The starting design was an 82-residue minibinder whose two helices and connecting loop lay against a mostly helical surface of its target, a TetR family transcriptional regulator from Actinomycetes. All structures and outcomes here were computed, and none was checked by experiment.

Target sequence: MSVVADMAMCDNVAVADMCEEEVAVTPEGSTRSGLRERRRRSTRDEISAAALDLFESQGVEATTLEQIARAADVSARTVLRHFPTKEDAALLIHQDFADALEARLARDSGHPPMALLALVYSDVLGTYGTGDGPAARQMLRVCQLMTVSPALHTAGLRLDAEQSKRLVERIAKITGTDPELDLEPRLAVEITTAAVRVALEVWVTRIRRGNPVDARELFTQALRIIHAPPPGE

Starting design: SSATEEILELKLEIRRLLDQIAEIIDEIRRIAAEIDDDDDSEDDRRRYRRIAEKQEEIQRLRRRVTSAEFRLKAARRRLRSS

Modelled complex:
Amino acid sequence: MSVVADMAMCDNVAVADMCEEEVAVTPEGSTRSGLRERRRRSTRDEISAAALDLFESQGVEATTLEQIARAADVSARTVLRHFPTKEDAALLIHQDFADALEARLARDSGHPPMALLALVYSDVLGTYGTGDGPAARQMLRVCQLMTVSPALHTAGLRLDAEQSKRLVERIAKITGTDPELDLEPRLAVEITTAAVRVALEVWVTRIRRGNPVDARELFTQALRIIHAPPPGE
Amino acid sequence: SSATEEILELKLEIRRLLDQIAEIIDEIRRIAAEIDDDDDSEDDRRRYRRIAEKQEEIQRLRRRVTSAEFRLKAARRRLRSS
């Protein structure tokens, strides 16, 4: 039950508010088509909440997709359409964070790679505050479950690896560099991802010890540490 | 050192295993997209069986990732003490 194990298991999933973009697309003609889309978002959220509830009450290993489907009042087919595995169902916040990063990155490409990624992560983390919002609470639940479920931790590792690969390719395209041969896109992603991971690990620890701090502020502090010049001679 | 070499090999193994899991997840997504909500056809039953088999394969790969992570932590401890 080491604090180090808890920090190492929390692989930085946070929810950007995708609702703002979907609200901007919100249907003007109150049709059945628009109602079905709103139901789908609610259904996805309900499935994920059911997965987290079951994981917390009976454990990840004992929980089946059929149980999640029943708890969310949907068919197993509906669960599979949203989440390929039960572990993925609990990681909706992780997926929402990745989607928010991609959406924010698509709107802003006028900065050097490190600065761009810092801005994008800072905006996404701005919704986390000191841990009181719905997204922040969901992130804290996932981080806790990862400390006791190797399968859930590994599912998070895969999502992180996929997102990192996508970010490297996106940065390389924006800068006209090669994602395999040039240092800049890979280093920019590796450095900022490490800063976010450590900032979120500290953020979780501070909240659990009753000493909360703003998530974006921790990320800003991490970047200052990274950019600090070496000590003079 | 042999500890430094083991650490690199374990990191590459974990990356390879995670890539394999990602490929299987993409296959599950493609099969699931073909399932009809209200159709209890034999084709859909076969699709569910294929998905279940792939989910079992993912669990086997996840156990290998967990084992590799444990060995990685042990190798890092040996490096610090040498």

The binder's first helix rested on the target's Pro84, Leu157 and Arg158, and its loop met the target's Arg77. Its second helix ran past the target's Leu80, Pro84 and Glu87 to the stretch from Pro150 to Ala155. Below, every changed residue belongs to the binder, and its contact partners to the target.

## Position 55

The first variant had methionine in place of Gln55, a second-helix residue hydrogen-bonded to the backbone of the target's Pro84. Its predicted grip on the target loosened sharply, and the change was dropped. No reliable pose emerged. Methionine is similar in length but cannot donate a hydrogen bond, which suggested that this bond mattered.

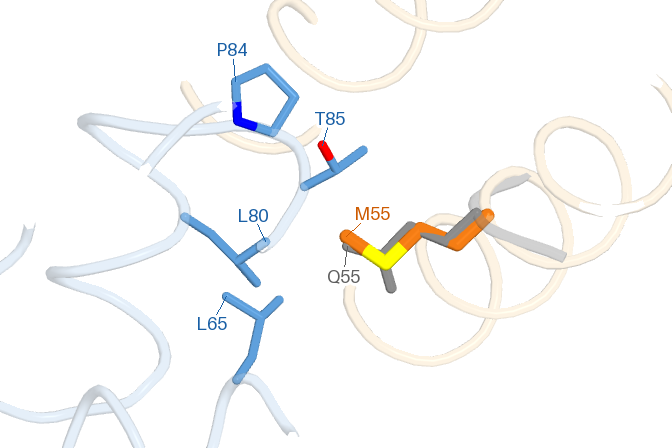
Methionine (orange) in place of Gln55 (gray), overlaid on the earlier pose near the target's Leu80 and Pro84 (blue). Here and below, any dashes link polar atoms that lie close in one sampled model; a bond that most other predictions lack is treated as absent in the text.

## Position 39

Glutamate was tried in place of Asp39, a loop residue with no stable target contact. With this change, the modelled association seemed to hold, and the starting design remained the running best. The longer acid also found no partner.

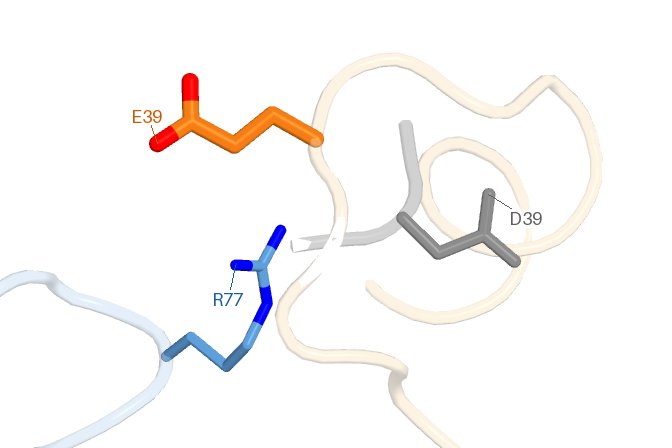
Glutamate in place of Asp39, with the target's Arg77.

## Positions 5, 25 and 37

This variant combined isoleucine in place of Glu5, aspartate in place of Ile25 and proline in place of Asp37. Glu5 had no lasting contact, Ile25 packed against Pro84 and Arg158, and Asp37 made a backbone hydrogen bond to Arg77. In their presence, predicted binding appeared greatly diminished, and the variant was discarded. It could not be placed with confidence. A charge at a nonpolar contact was a plausible cause, as was a stiffened loop.

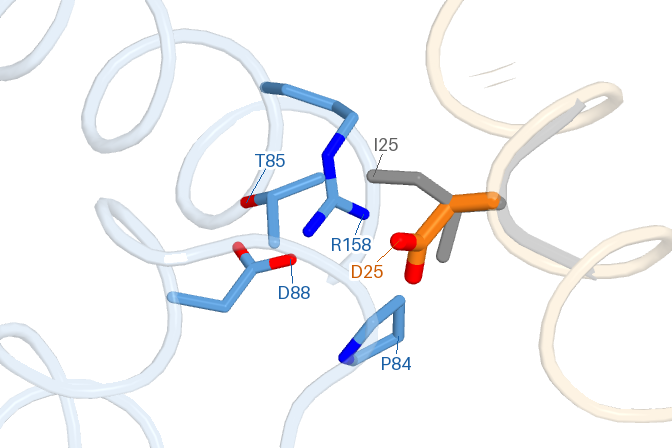
Aspartate in place of Ile25, overlaid on the earlier pose near the target's Pro84 and Arg158.

## Position 62

Tyrosine was introduced in place of Arg62, which lay against Ala151, Thr154 and Ala155 from the second helix and formed a salt bridge with Glu87. Predicted binding went up, and this variant became the running best. Tyrosine gave up the salt bridge but touched the same residues, and its flat ring probably covered their small side chains better. Elsewhere, the binder's Asp19 paired with the target's Lys165, and the binder's Arg15 no longer sat near the like-charged target Arg186.

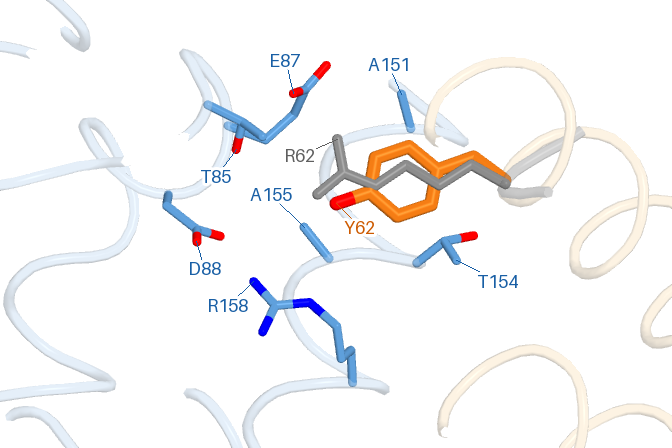
Tyrosine in place of Arg62, among the target's Glu87, Ala151, Thr154 and Ala155.

## Position 55 again

The next variant had proline in place of Gln55, the hydrogen-bond donor to Pro84. Computed binding after this change deteriorated severely, so glutamine stayed. Proline made no persistent contact. Like methionine it could not supply the bond, and it may also have distorted the helix.

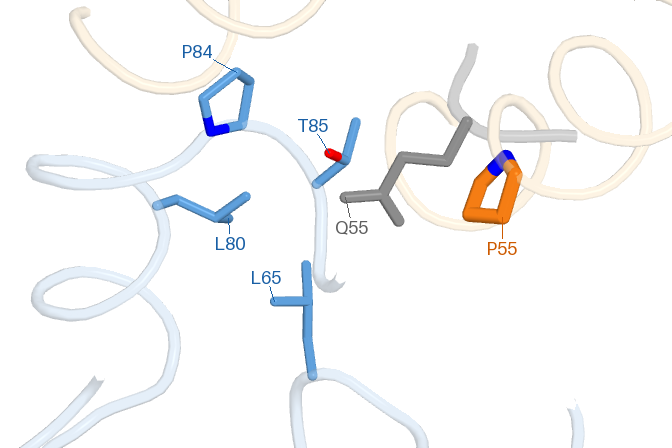
Proline in place of Gln55, near the target's Pro84 and Thr85.

## Positions 35, 37 and 66

Tryptophan in place of both Ile35 and Asp37 came with glycine in place of Thr66. Both loop residues had touched Arg77, Ile35 also through a backbone hydrogen bond, while Thr66 rested on Pro150. Introducing these changes lowered predicted binding, and none was kept. Trp35 still packed against Arg77 but lacked the bond, Trp37 only grazed it, and Gly66 lost Pro150. Any of these losses might have contributed.

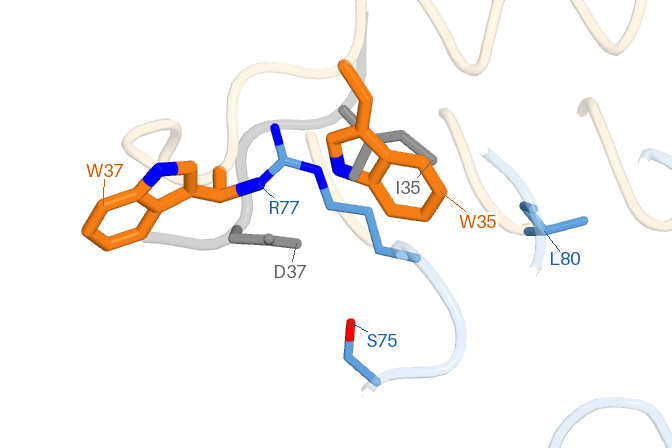
Tryptophans in place of Ile35 and Asp37, by the target's Arg77 and Leu80.

## Positions 22, 39 and 59

This variant carried lysine in place of Ala22, glutamate in place of Asp39 and histidine in place of Gln59. Ala22 touched Glu162, Asp39 had no partner, and Gln59 hydrogen-bonded to Glu87. The predicted grip neither tightened nor loosened, and the running best stood. Lys22 still met Glu162, Glu39 remained free, and histidine took over the bond to Glu87.

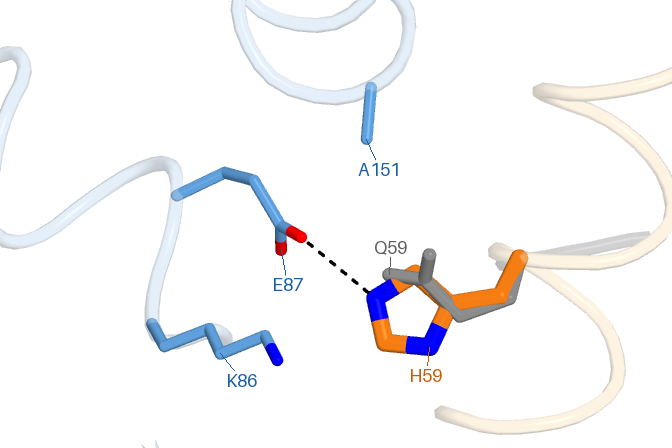
Histidine in place of Gln59, beside the target's Lys86 and Glu87.

## Positions 25, 62 and 69

Valine in place of Ile25 accompanied phenylalanine in place of Tyr62 and tyrosine in place of Glu69. Ile25 lay against Pro84 and Arg158, Tyr62 covered the patch around Thr154, and Glu69 hydrogen-bonded to His153. With these changes, the modelled association seemed to deteriorate, and they were set aside. Val25 and Phe62 kept their predecessors' partners, while Tyr69 traded the bond for packing against His153 and Leu157. The cost could have come from that trade, the smaller valine or the missing hydroxyl at position 62.

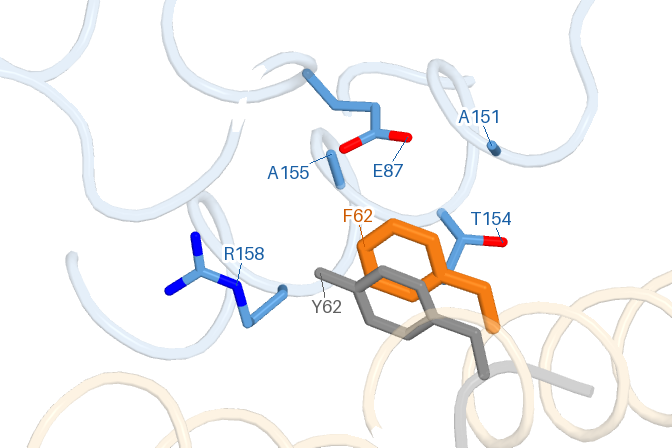
Phenylalanine in place of Tyr62, near the target's Ala151, Thr154 and Arg158.

## Position 36

Glycine was tested in place of Asp36, a loop residue that only brushed Arg77 in the running best. In its presence, predicted binding appeared unaffected, and it was not adopted. Glycine brushed Arg77 too, suggesting that the acidic side chain had added little.

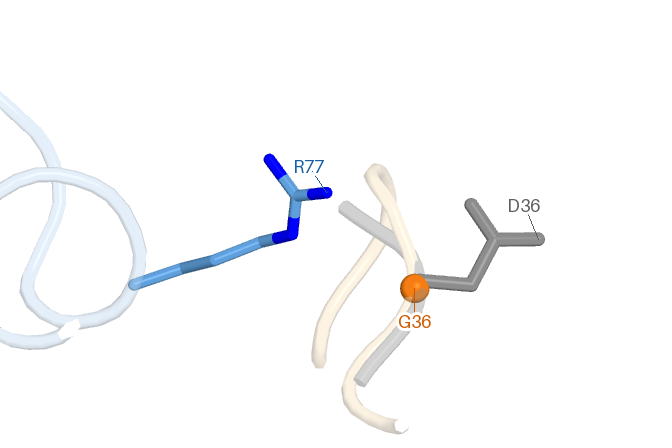
Glycine in place of Asp36, near the target's Arg77.

## Position 22

Lysine in place of Ala22, which faced Glu162 from the first helix, was now tried alone. Predicted binding stayed put, and so did the running best. Despite their opposite charges, lysine packed against Glu162 without forming a salt bridge.

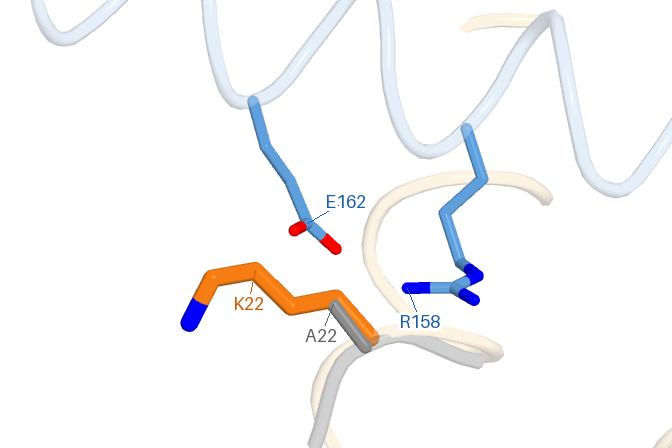
Lysine in place of Ala22, with the target's Arg158 and Glu162.

## Positions 19, 55 and 69

This variant had proline in place of Asp19, asparagine in place of Gln55 and serine in place of Glu69. The old residues bonded to Lys165, Pro84 and His153, respectively. Computed binding after these changes deteriorated markedly, and the variant was abandoned. All three interactions vanished. Asparagine kept the amide but seemed too short to bond to Pro84, although the proline in the first helix or the small serine could also have been responsible.

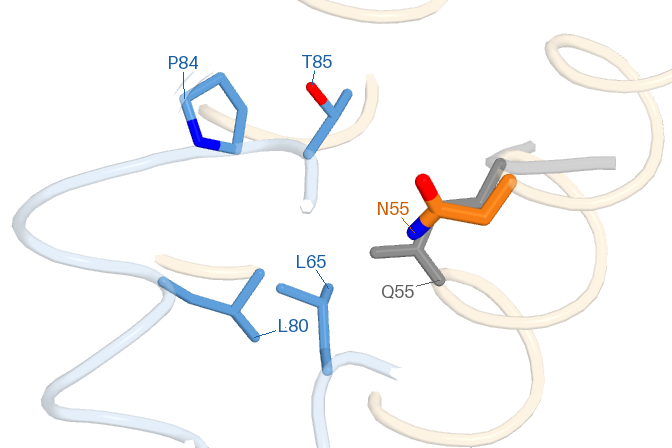
Asparagine in place of Gln55, near the target's Leu65, Pro84 and Thr85.

## Positions 25, 59 and 65

Glutamate in place of Ile25 was combined with phenylalanine in place of Gln59 and lysine in place of Val65. Ile25 had packed against Pro84 and Arg158, Gln59 had bonded to Glu87, and Val65 had rested on Thr154. Introducing these changes greatly lowered predicted binding, so none went forward. No dependable pose was found. Charges at two nonpolar contacts and the removal of a hydrogen-bond donor were all possible causes.

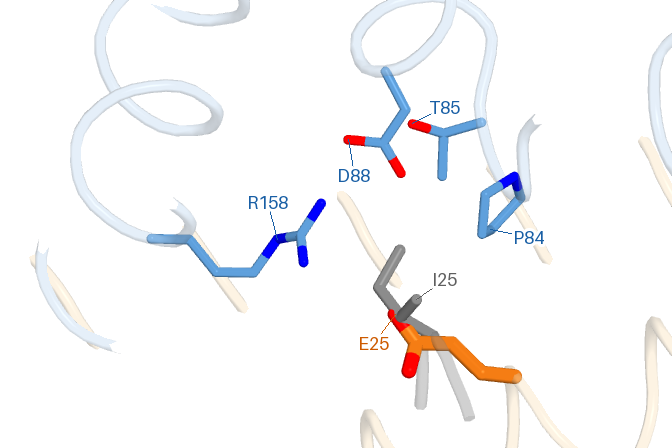
Glutamate in place of Ile25, overlaid on the earlier pose near the target's Pro84, Asp88 and Arg158.

## Position 22 again

Histidine was tried in place of Ala22, next to Glu162. The modelled grip was neither tighter nor looser, and alanine was retained. Histidine added a hydrogen bond to Glu162, perhaps worth little because water competes for exposed polar groups.

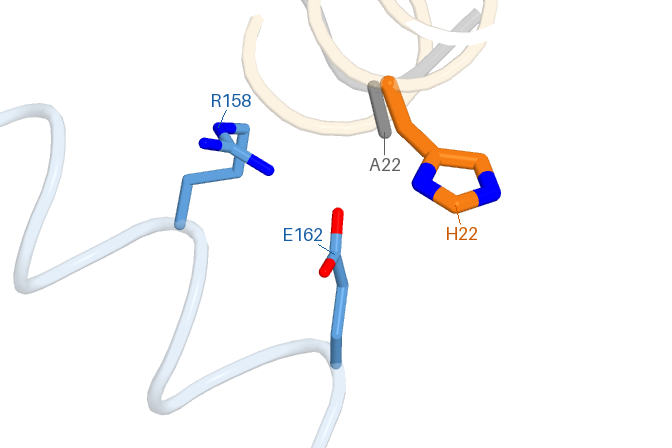
Histidine in place of Ala22, with the target's Arg158 and Glu162.

## Position 68

This variant had leucine in place of Ala68, a second-helix residue without a regular target contact. With leucine, the predicted association seemed to hold, leaving the running best unchanged. The larger side chain did not engage the target either.

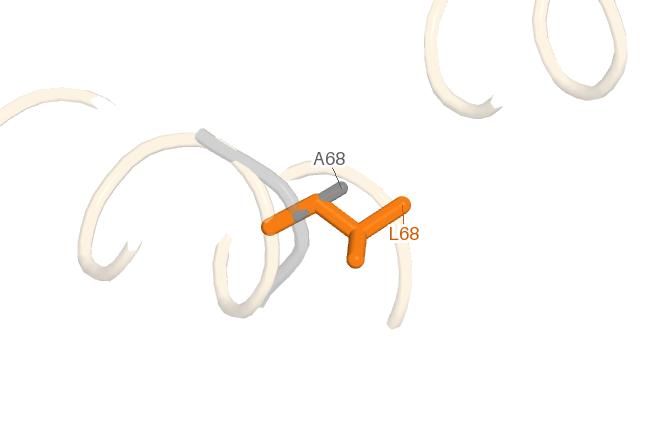
Leucine in place of Ala68, with no target residue near enough to show.

## Position 62 again

Leucine was introduced in place of Tyr62, which spanned Glu87, Ala151, Thr154 and Ala155. In its presence, predicted binding appeared much diminished, and tyrosine stayed. Leucine reached only Thr154. Since arginine had also spanned the patch, the site apparently needed reach more than hydrophobicity alone.

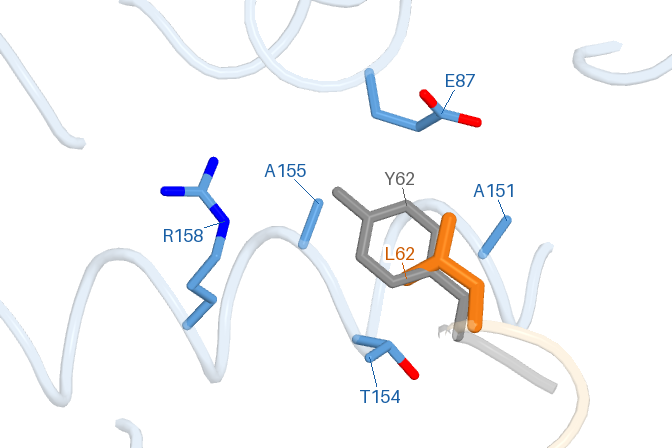
Leucine in place of Tyr62, among the target's Glu87, Ala151, Thr154 and Ala155.

## Position 58

Asparagine was tested in place of Ile58, which only skimmed Thr85 from the second helix. Computed binding stayed level, and the change was not kept. Asparagine made the same marginal contact. The salt bridge from the binder's Asp19 to Lys165 disappeared, which suggested it was dispensable.

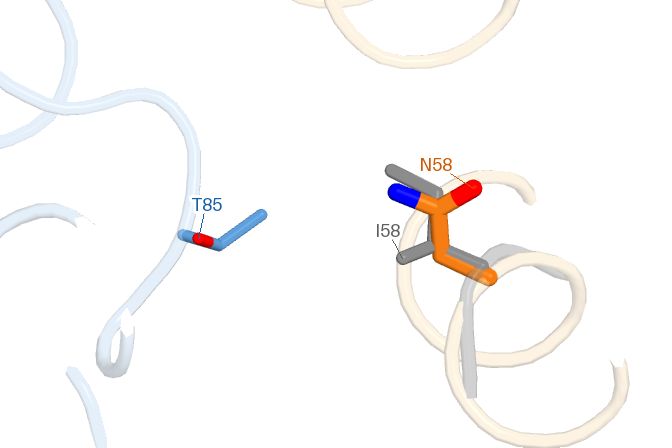
Asparagine in place of Ile58, near the target's Thr85.

## Positions 21, 36 and 59

This variant brought together alanine in place of Ile21, glycine in place of Asp36 and histidine in place of Gln59. Ile21 packed against Arg158, Asp36 brushed Arg77, and Gln59 bonded to Glu87. Predicted binding after these changes improved, giving a new running best. Gly36 and His59 preserved the old contacts, while Ala21 largely withdrew from Arg158. The binder's Tyr62 left Glu87 and gained a hydrogen bond to Arg158. The smaller alanine may have let that arginine shift, but it was never tested alone, so no single change could be credited.

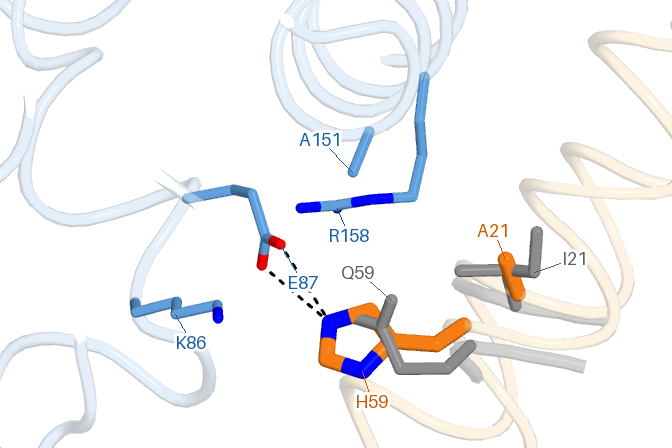
Histidine in place of Gln59 and alanine in place of Ile21, with the target's Glu87 and Arg158.

That variant was the best overall and was predicted to bind far better than the starting design, through a confidently modelled interface. It carried Ala21, Gly36, His59 and Tyr62.

Final design: SSATEEILELKLEIRRLLDQAAEIIDEIRRIAAEIGDDDDSEDDRRRYRRIAEKQEEIHRLYRRVTSAEFRLKAARRRLRSS

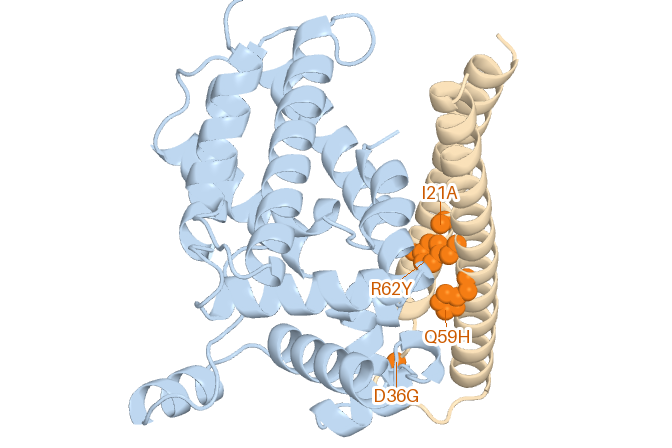
The final complex, with the target pale blue, the binder pale orange and the changed side chains as orange spheres.

Taken together, the predictions favored a large side chain at binder position 62, with tyrosine the best tried, covering the target's Ala151, Thr154 and Ala155 and able to bond to Arg158. They favored glutamine at 55, reaching the backbone of the target's Pro84. Less direct evidence supported a hydrogen-bond donor at 59 for Glu87, nonpolar packing at 25 and 65, and keeping the contacts of the binder's Ile35, Thr66 and Glu69 with Arg77, Pro150 and His153. Alanine at 21 suited the final combination, while binder positions 22, 36, 39, 58 and 68 tolerated the changes tried. The predictions argued against leucine at 62, against methionine or proline at 55 and, more tentatively, against acids at 25 and bulky rings in the loop.